# Side-chain substitutions in a nanobody against ribosomal-protein-alanine acetyltransferase

The target was bacterial ribosomal-protein-alanine acetyltransferase: MHREPFDLIEGWPDNGGEGLRPGDLDRLLALLESIQPGSWSMDQLRNERSRSDGLGVWTCRGKVAVAALLGRIIVDELHILELVTAIADRRQGLAKRLLARAFMLAGRRGCSRALLELRASNHVAQRLYESVGFVVVGARPRYYGDGEAALLMTRPFDEVERGTPDGESIL

The starting nanobody, numbered sequentially along its chain, was: EVQLVESGGGLVQAGGSLRLSCVASGITIEDDVMAWYRQPPGNERDWVATIVVDTGLYADSVKGRFTVSRDNAKNTLYLQMNSLEPEDTATYYCWDPDEEIWGQGTLVTVSS

Structure prediction before any mutation:
């Protein structure tokens, strides 16, 4: 039952989070490689980090990244590009915590909802997203390179508050 | 007081091998993210390899030829370089991003 504490890292759009370090991109890349080999390069990750419309949050156990969410804010919508959790650290609520934090950050930036696309066969991810308020709103046939359809999901921000964070406010 | 000191560079013929070492003092690097960079003559520093715990990540130009590792008992980071080519000629630097420190570098020259 007992697990090591997890540190939340807010990589962009600003360094409002604790102790962002130069090695945080290396940690994130190692996580992405462990889950999705070859999907990201260091140059792509640096480019994503530099985007003014980007949003990145992840968690570490000690000096190892164990879960990450990458997204972009387009007009008033948070578009989730990646949500990954290391296999050894799954079922610890990390993905839900990242989603909750991303909704808070995007809401502060004026977003009213989140959107994502996932493989139609990814029932585990679909159930996770439904558990935090996403609903399926469409599908795109033959969306992925292997011909698999994507599900389109959206979640309105009902409880997005700028108001009263526990110790994260200007207070 | 925290230092990273590289060694093992030198002149080597194309196709040869070298092993670089980076000894850390003033810190323990056991679980740190550690990296190797190189600066070819007249160019900027380029990423070569990173080790996260026991996982090595590599630039495309060195995949399959270079291996990053560490020996926690000696507090030392290694870069094993095989099948060296003239374009691998550079000053190689060890970097600890958590401490934000660079080593002084070790020169590798690969002759054709």

All structures and effects described here were predicted by a model, and none was checked by experiment.

## 1. Thr50 to Arg

The first candidate put arginine in place of the binder's Thr50, a CDR2 residue lying against target Asp26. Predicted affinity fell, and the starting sequence remained the working design. No reliable complex emerged. Although arginine complements aspartate in charge, it may have been too long for this site.

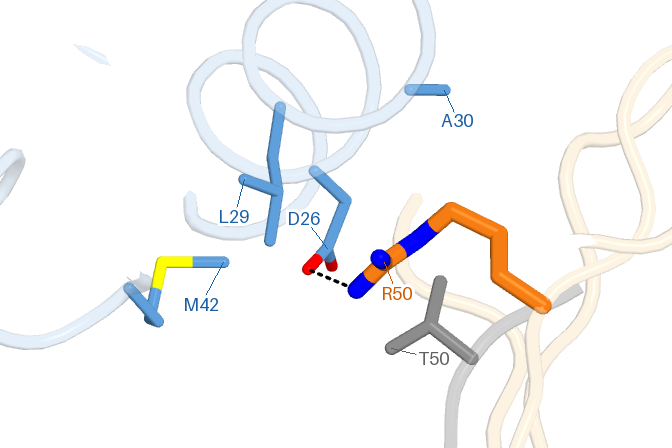
Thr50 to Arg, with the old side chain gray, the new one orange, and target Asp26, Leu29, Ala30 and Met42 blue. Each close-up shows one of several predicted models, with close polar atoms joined by dashes; the text counts only contacts that most of the models share.

## 2. Asp31 to Trp, Val33 to Trp and Pro97 to Leu

Three binder residues were enlarged together. In CDR1, Asp31 had grazed target Lys63 and Val33 had touched Asp26 and Arg27; in CDR3, Pro97 had met target Pro22 and Gly23. The candidate came out behind in the prediction and could not be placed with confidence. Crowding was plausible, but no single substitution could be blamed.

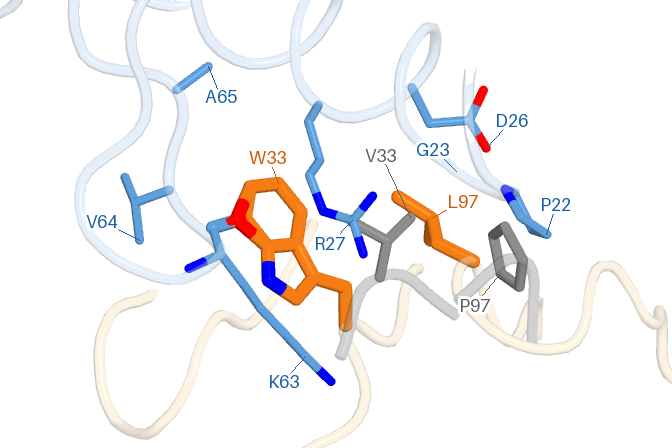
Val33 to Trp and Pro97 to Leu, with target Pro22, Gly23, Asp26 and Arg27.

## 3. Asp32 to Trp

Asp32 in CDR1 formed a salt bridge with target Lys63. With tryptophan there, the nanobody was less likely to bind, by the model. Its placement became uncertain, probably because a bulky neutral ring could not replace the charge pair.

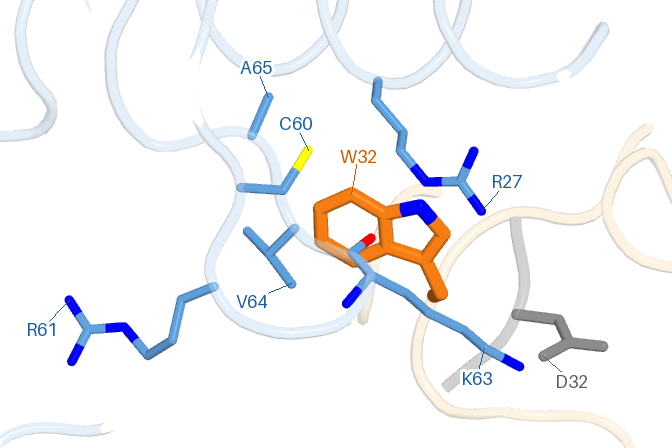
Asp32 to Trp, overlaid on the earlier pose, with target Arg27, Lys63 and neighbors.

## 4. Val52 to Phe

Phenylalanine replaced Val52 of CDR2, which rested on target Ala30. Predicted affinity was lower, and the model found no dependable binding geometry. The target helix probably lay too close to admit an aromatic ring.

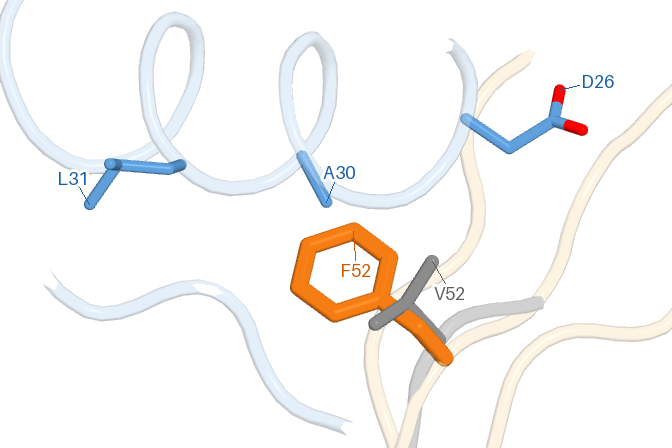
Val52 to Phe, overlaid on the earlier pose, with target Asp26, Ala30 and Leu31.

## 5. Val52 to Gly, Asp98 to Ser and Glu100 to Arg

Besides the valine facing target Ala30, this candidate changed two CDR3 acids: Asp98, paired with target Arg27, and Glu100, lying against target Pro22. The combination was predicted to be damaging and gave no trustworthy complex. Lost packing, a lost salt bridge or the reversed charge could each have contributed.

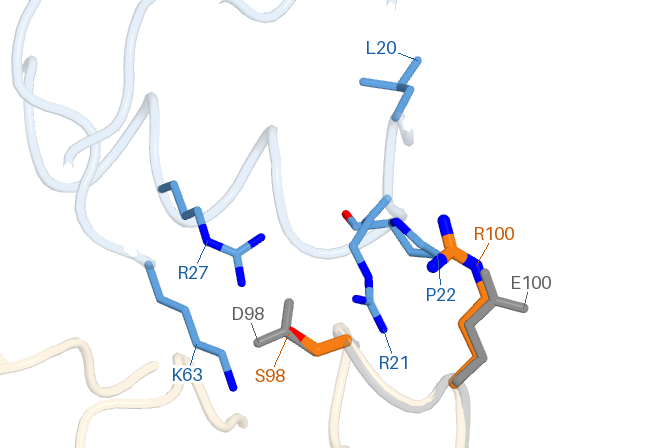
Asp98 to Ser and Glu100 to Arg, overlaid on the earlier pose, with target Arg21, Pro22, Arg27 and Lys63.

## 6. Leu57 to Trp

Leu57 in CDR2 spanned Leu29, Ala30 and Glu33 on the target helix. Substituting tryptophan lowered predicted affinity. The new contacts could not be established, but the indole may have been too large to nestle against the helix.

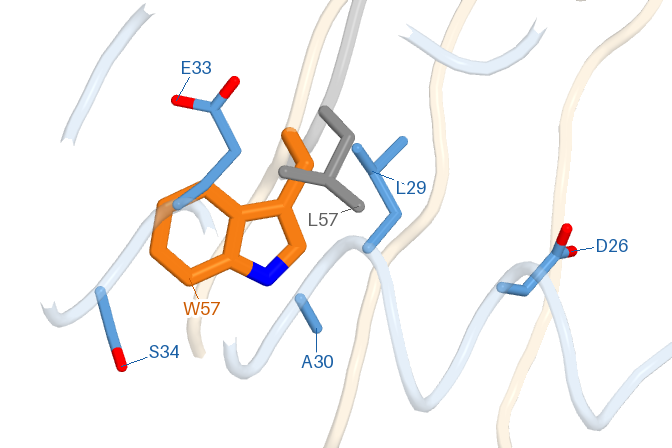
Leu57 to Trp, with target Asp26, Leu29, Ala30, Glu33 and Ser34.

## 7. Gly56 to Pro

Gly56 in CDR2 had no lasting contact with the target. The proline candidate came out far ahead in the prediction and became the working design.

Proline made no lasting contact either, but two hydrogen bonds appeared elsewhere, from binder Tyr37 to target Arg46 and from binder Thr50 to target Asp26. Glycine permits many backbone conformations and proline few, so the substitution probably held CDR2 in a shape that suited the target.

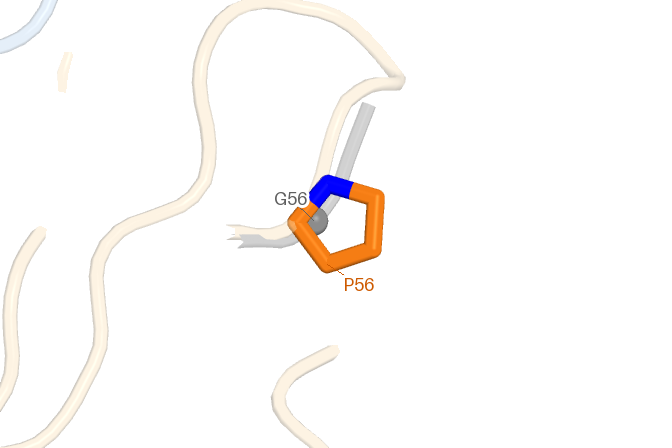
Gly56 to Pro, with no target residue near enough to be drawn.

## 8. Asp31 to Ser, Val33 to Ile and Asp98 to Thr

In the working design, Asp31 brushed target Lys63, Val33 touched target Asp26 and Arg27, and Asp98 paired with that arginine. Predicted affinity fell when all three were replaced, and the candidate was set aside.

Ser31 had no stable contact, Ile33 met target Gly23 and Asp26, and Thr98 only skimmed Arg27 and Lys63. Binder Asp32 switched its salt bridge from Lys63 to Arg27, and Tyr37 lost its hydrogen bond. New packing of binder Thr55 on target Glu33 and binder Leu57 on target Asp26 apparently failed to compensate, though the three effects could not be separated.

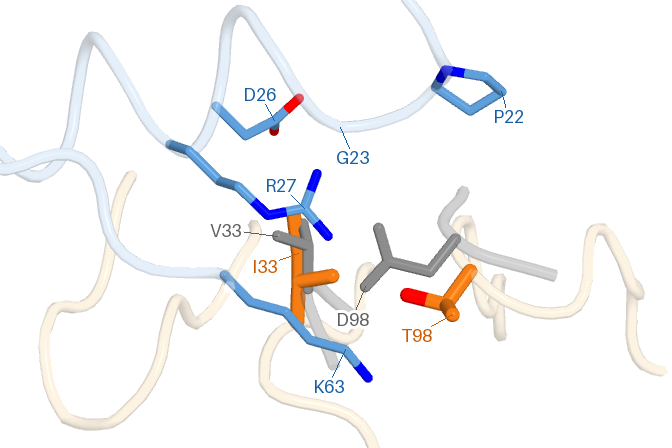
Val33 to Ile and Asp98 to Thr, with target Gly23, Asp26, Arg27 and Lys63.

## 9. Val33 to Glu

Binder Val33, beside target Asp26 and Arg27, was next changed alone to glutamate. By the model, this candidate was far less likely to bind, and its orientation was unresolved. Repulsion from Asp26, or the cost of burying a charge, may have outweighed any attraction to Arg27.

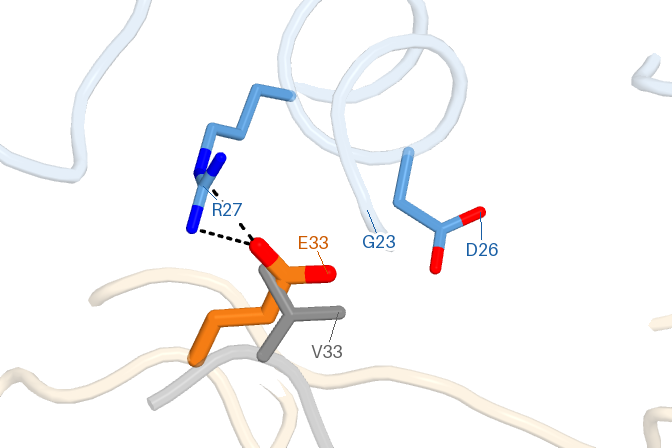
Val33 to Glu, with target Gly23, Asp26 and Arg27.

## 10. Pro97 to Ala

Alanine replaced Pro97, the CDR3 residue against target Pro22 and Gly23. Predicted affinity rose, and the substitution joined Pro56 in the working design. Ala97 touched only Pro22, while binder Leu57 gained contact with target Asp26 and binder Tyr37 lost its hydrogen bond to Arg46. These contacts did not readily explain the gain; the loop may have settled more easily without the proline ring.

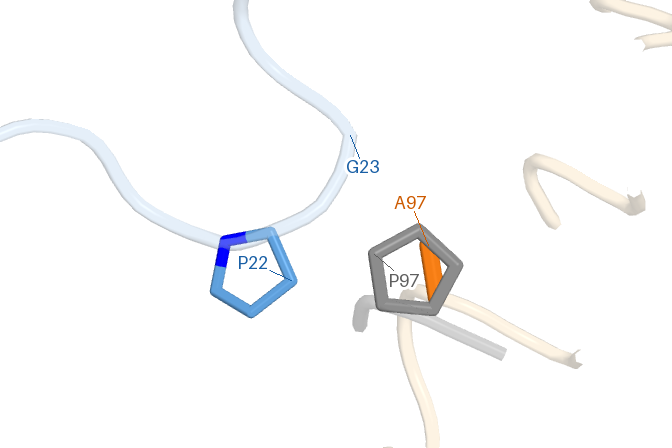
Pro97 to Ala, with target Pro22 and Gly23.

## 11. Val53 to Ala, Asp54 to Thr and Leu57 to Val

Within CDR2, Val53 lightly touched target Val64, Asp54 had no regular partner, and Leu57 covered target Asp26, Leu29, Ala30 and Glu33. Predicted affinity was higher with the three substitutions, and all entered the working design.

Ala53 still grazed Val64, Thr54 remained unengaged, and Val57 kept the helix contacts except Asp26. The contacts offered no clear cause, and no substitution could be credited alone.

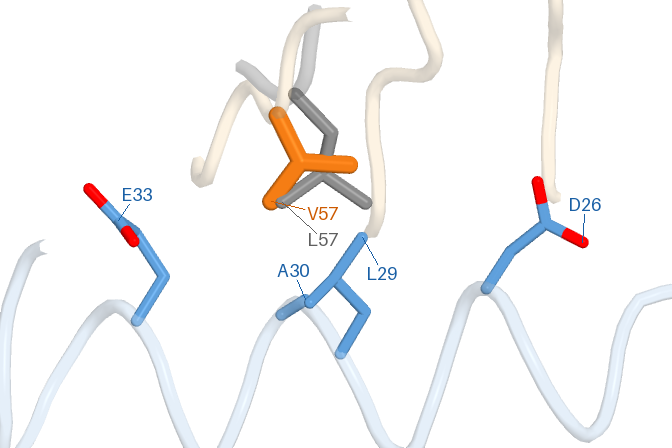
Leu57 to Val, with target Asp26, Leu29, Ala30 and Glu33.

## 12. Asp31 to Arg

This candidate reversed the charge of binder Asp31, which had only marginal contact with target Lys63. It came out far behind in the prediction and was dropped, even though Arg31 formed a salt bridge with target Glu4. A positive charge near Lys63 may have cost more than the new pair returned.

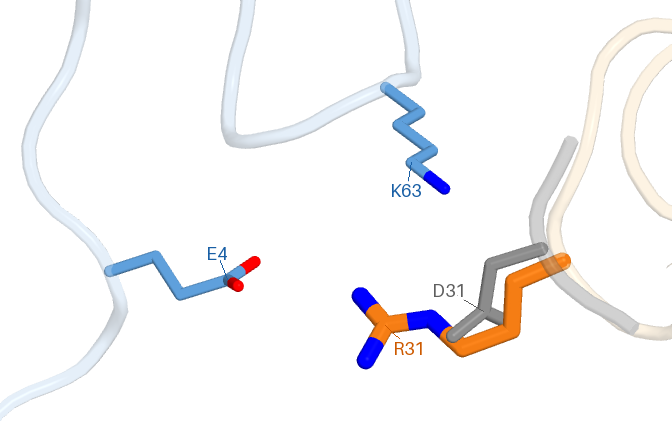
Asp31 to Arg, with target Glu4 and Lys63.

## 13. Asp32 to Trp

Tryptophan was tried again at binder Asp32, which still paired with target Lys63 in the working design. Predicted affinity fell steeply, and again no convincing complex formed. The same direction in two backgrounds suggested that this site needed its small acid.

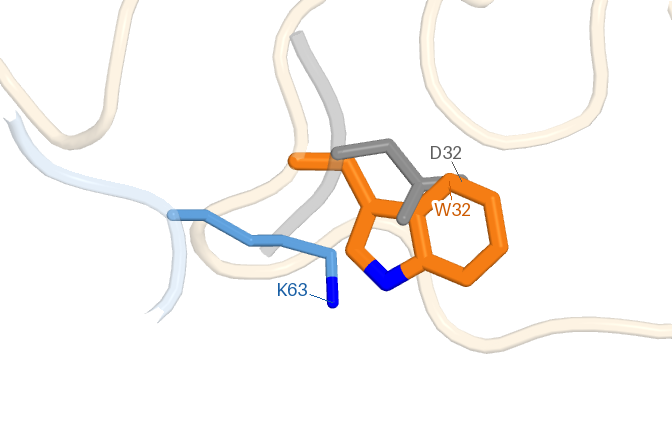
Asp32 to Trp, with target Lys63.

## 14. Asp98 to Asn

Binder Asp98 formed a salt bridge with target Arg27 and leaned on Lys63. Changing it to asparagine was predicted to be damaging. Asn98 kept the Lys63 contact but lost the bridge, while binder Val52 gained contact with target Val64. Since aspartate and asparagine are similar in size, the missing charge was the likely cause.

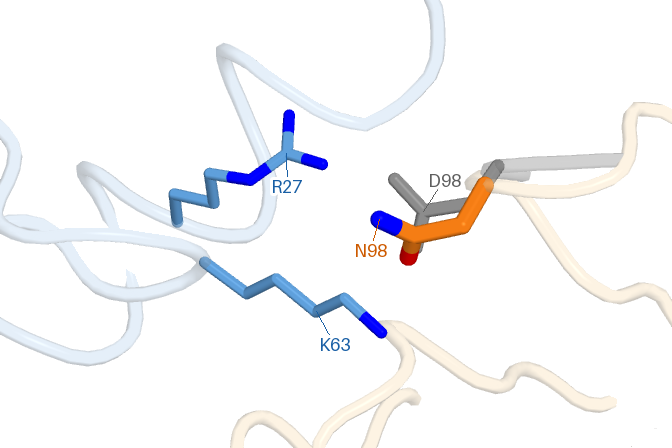
Asp98 to Asn, with target Arg27 and Lys63.

## 15. Glu100 to Trp

Glu100 in CDR3 lay against target Pro22. The tryptophan candidate had lower predicted affinity than the working design. Trp100 touched the same proline, so the contacts left the difference unexplained, although the negative charge may have been useful.

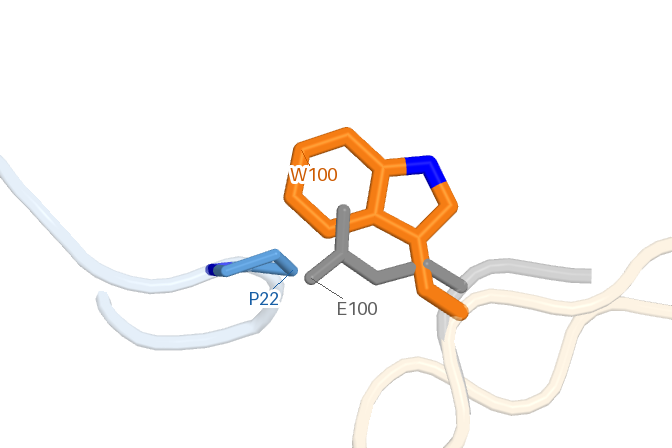
Glu100 to Trp, with target Pro22.

## 16. Val52 to Leu

Leucine lengthened binder Val52, which by now touched target Asp26, Arg27 and Ala30. The model rated this candidate far less likely to bind and could not position it reliably. As with phenylalanine, the site seemed too tight for a side chain larger than valine.

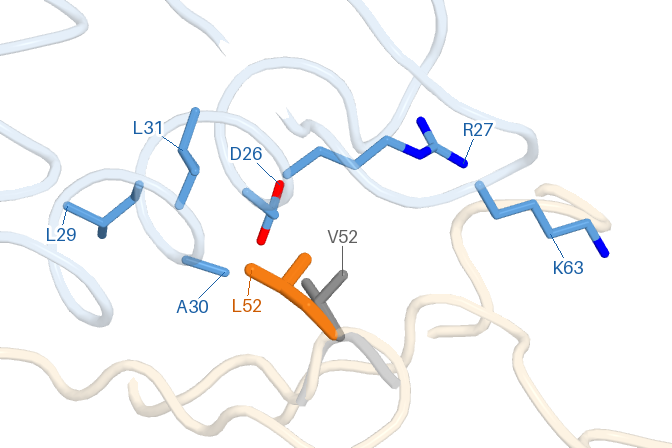
Val52 to Leu, overlaid on the earlier pose, with target Asp26, Arg27, Ala30 and neighbors.

## What the predictions favored

Candidate 11 was the best overall, far ahead of the start in the prediction and with a confidently modelled interface. It carried Val53 to Ala, Asp54 to Thr, Gly56 to Pro, Leu57 to Val and Pro97 to Ala.

Its sequence was: EVQLVESGGGLVQAGGSLRLSCVASGITIEDDVMAWYRQPPGNERDWVATIVATTPVYADSVKGRFTVSRDNAKNTLYLQMNSLEPEDTATYYCWDADEEIWGQGTLVTVSS

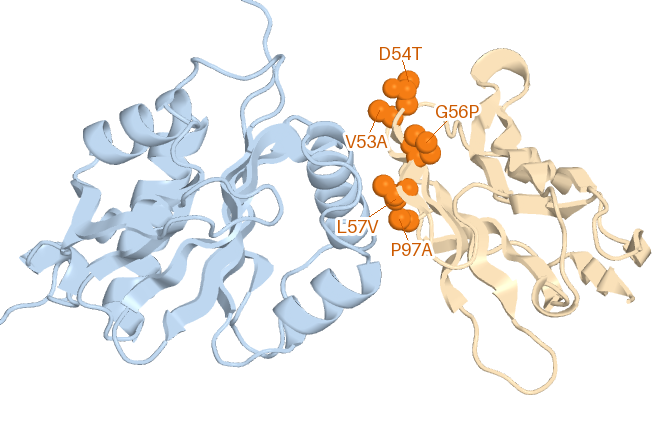
The final complex, with the target pale blue, the binder pale orange and the side chains that differ from the start as orange spheres.

The predictions favored compact binder side chains against the target helix from Asp26 to Glu33: valines at 33, 52 and 57, and a hydrogen-bonding threonine at 50. Proline at 56 helped greatly without steady contact, probably by shaping CDR2. Acids were preferred at binder positions 32 and 98, opposite target Lys63 and Arg27. Target Pro22 was best met by the small Ala97, alongside Glu100 and Trp95, while binder Trp47 covered target Leu29 and Met42; neither tryptophan was varied.

The predictions disfavored added bulk along the helix, an acid at binder position 33, arginine at 31 or 50, and the tested replacements of the acids at 32, 98 and 100.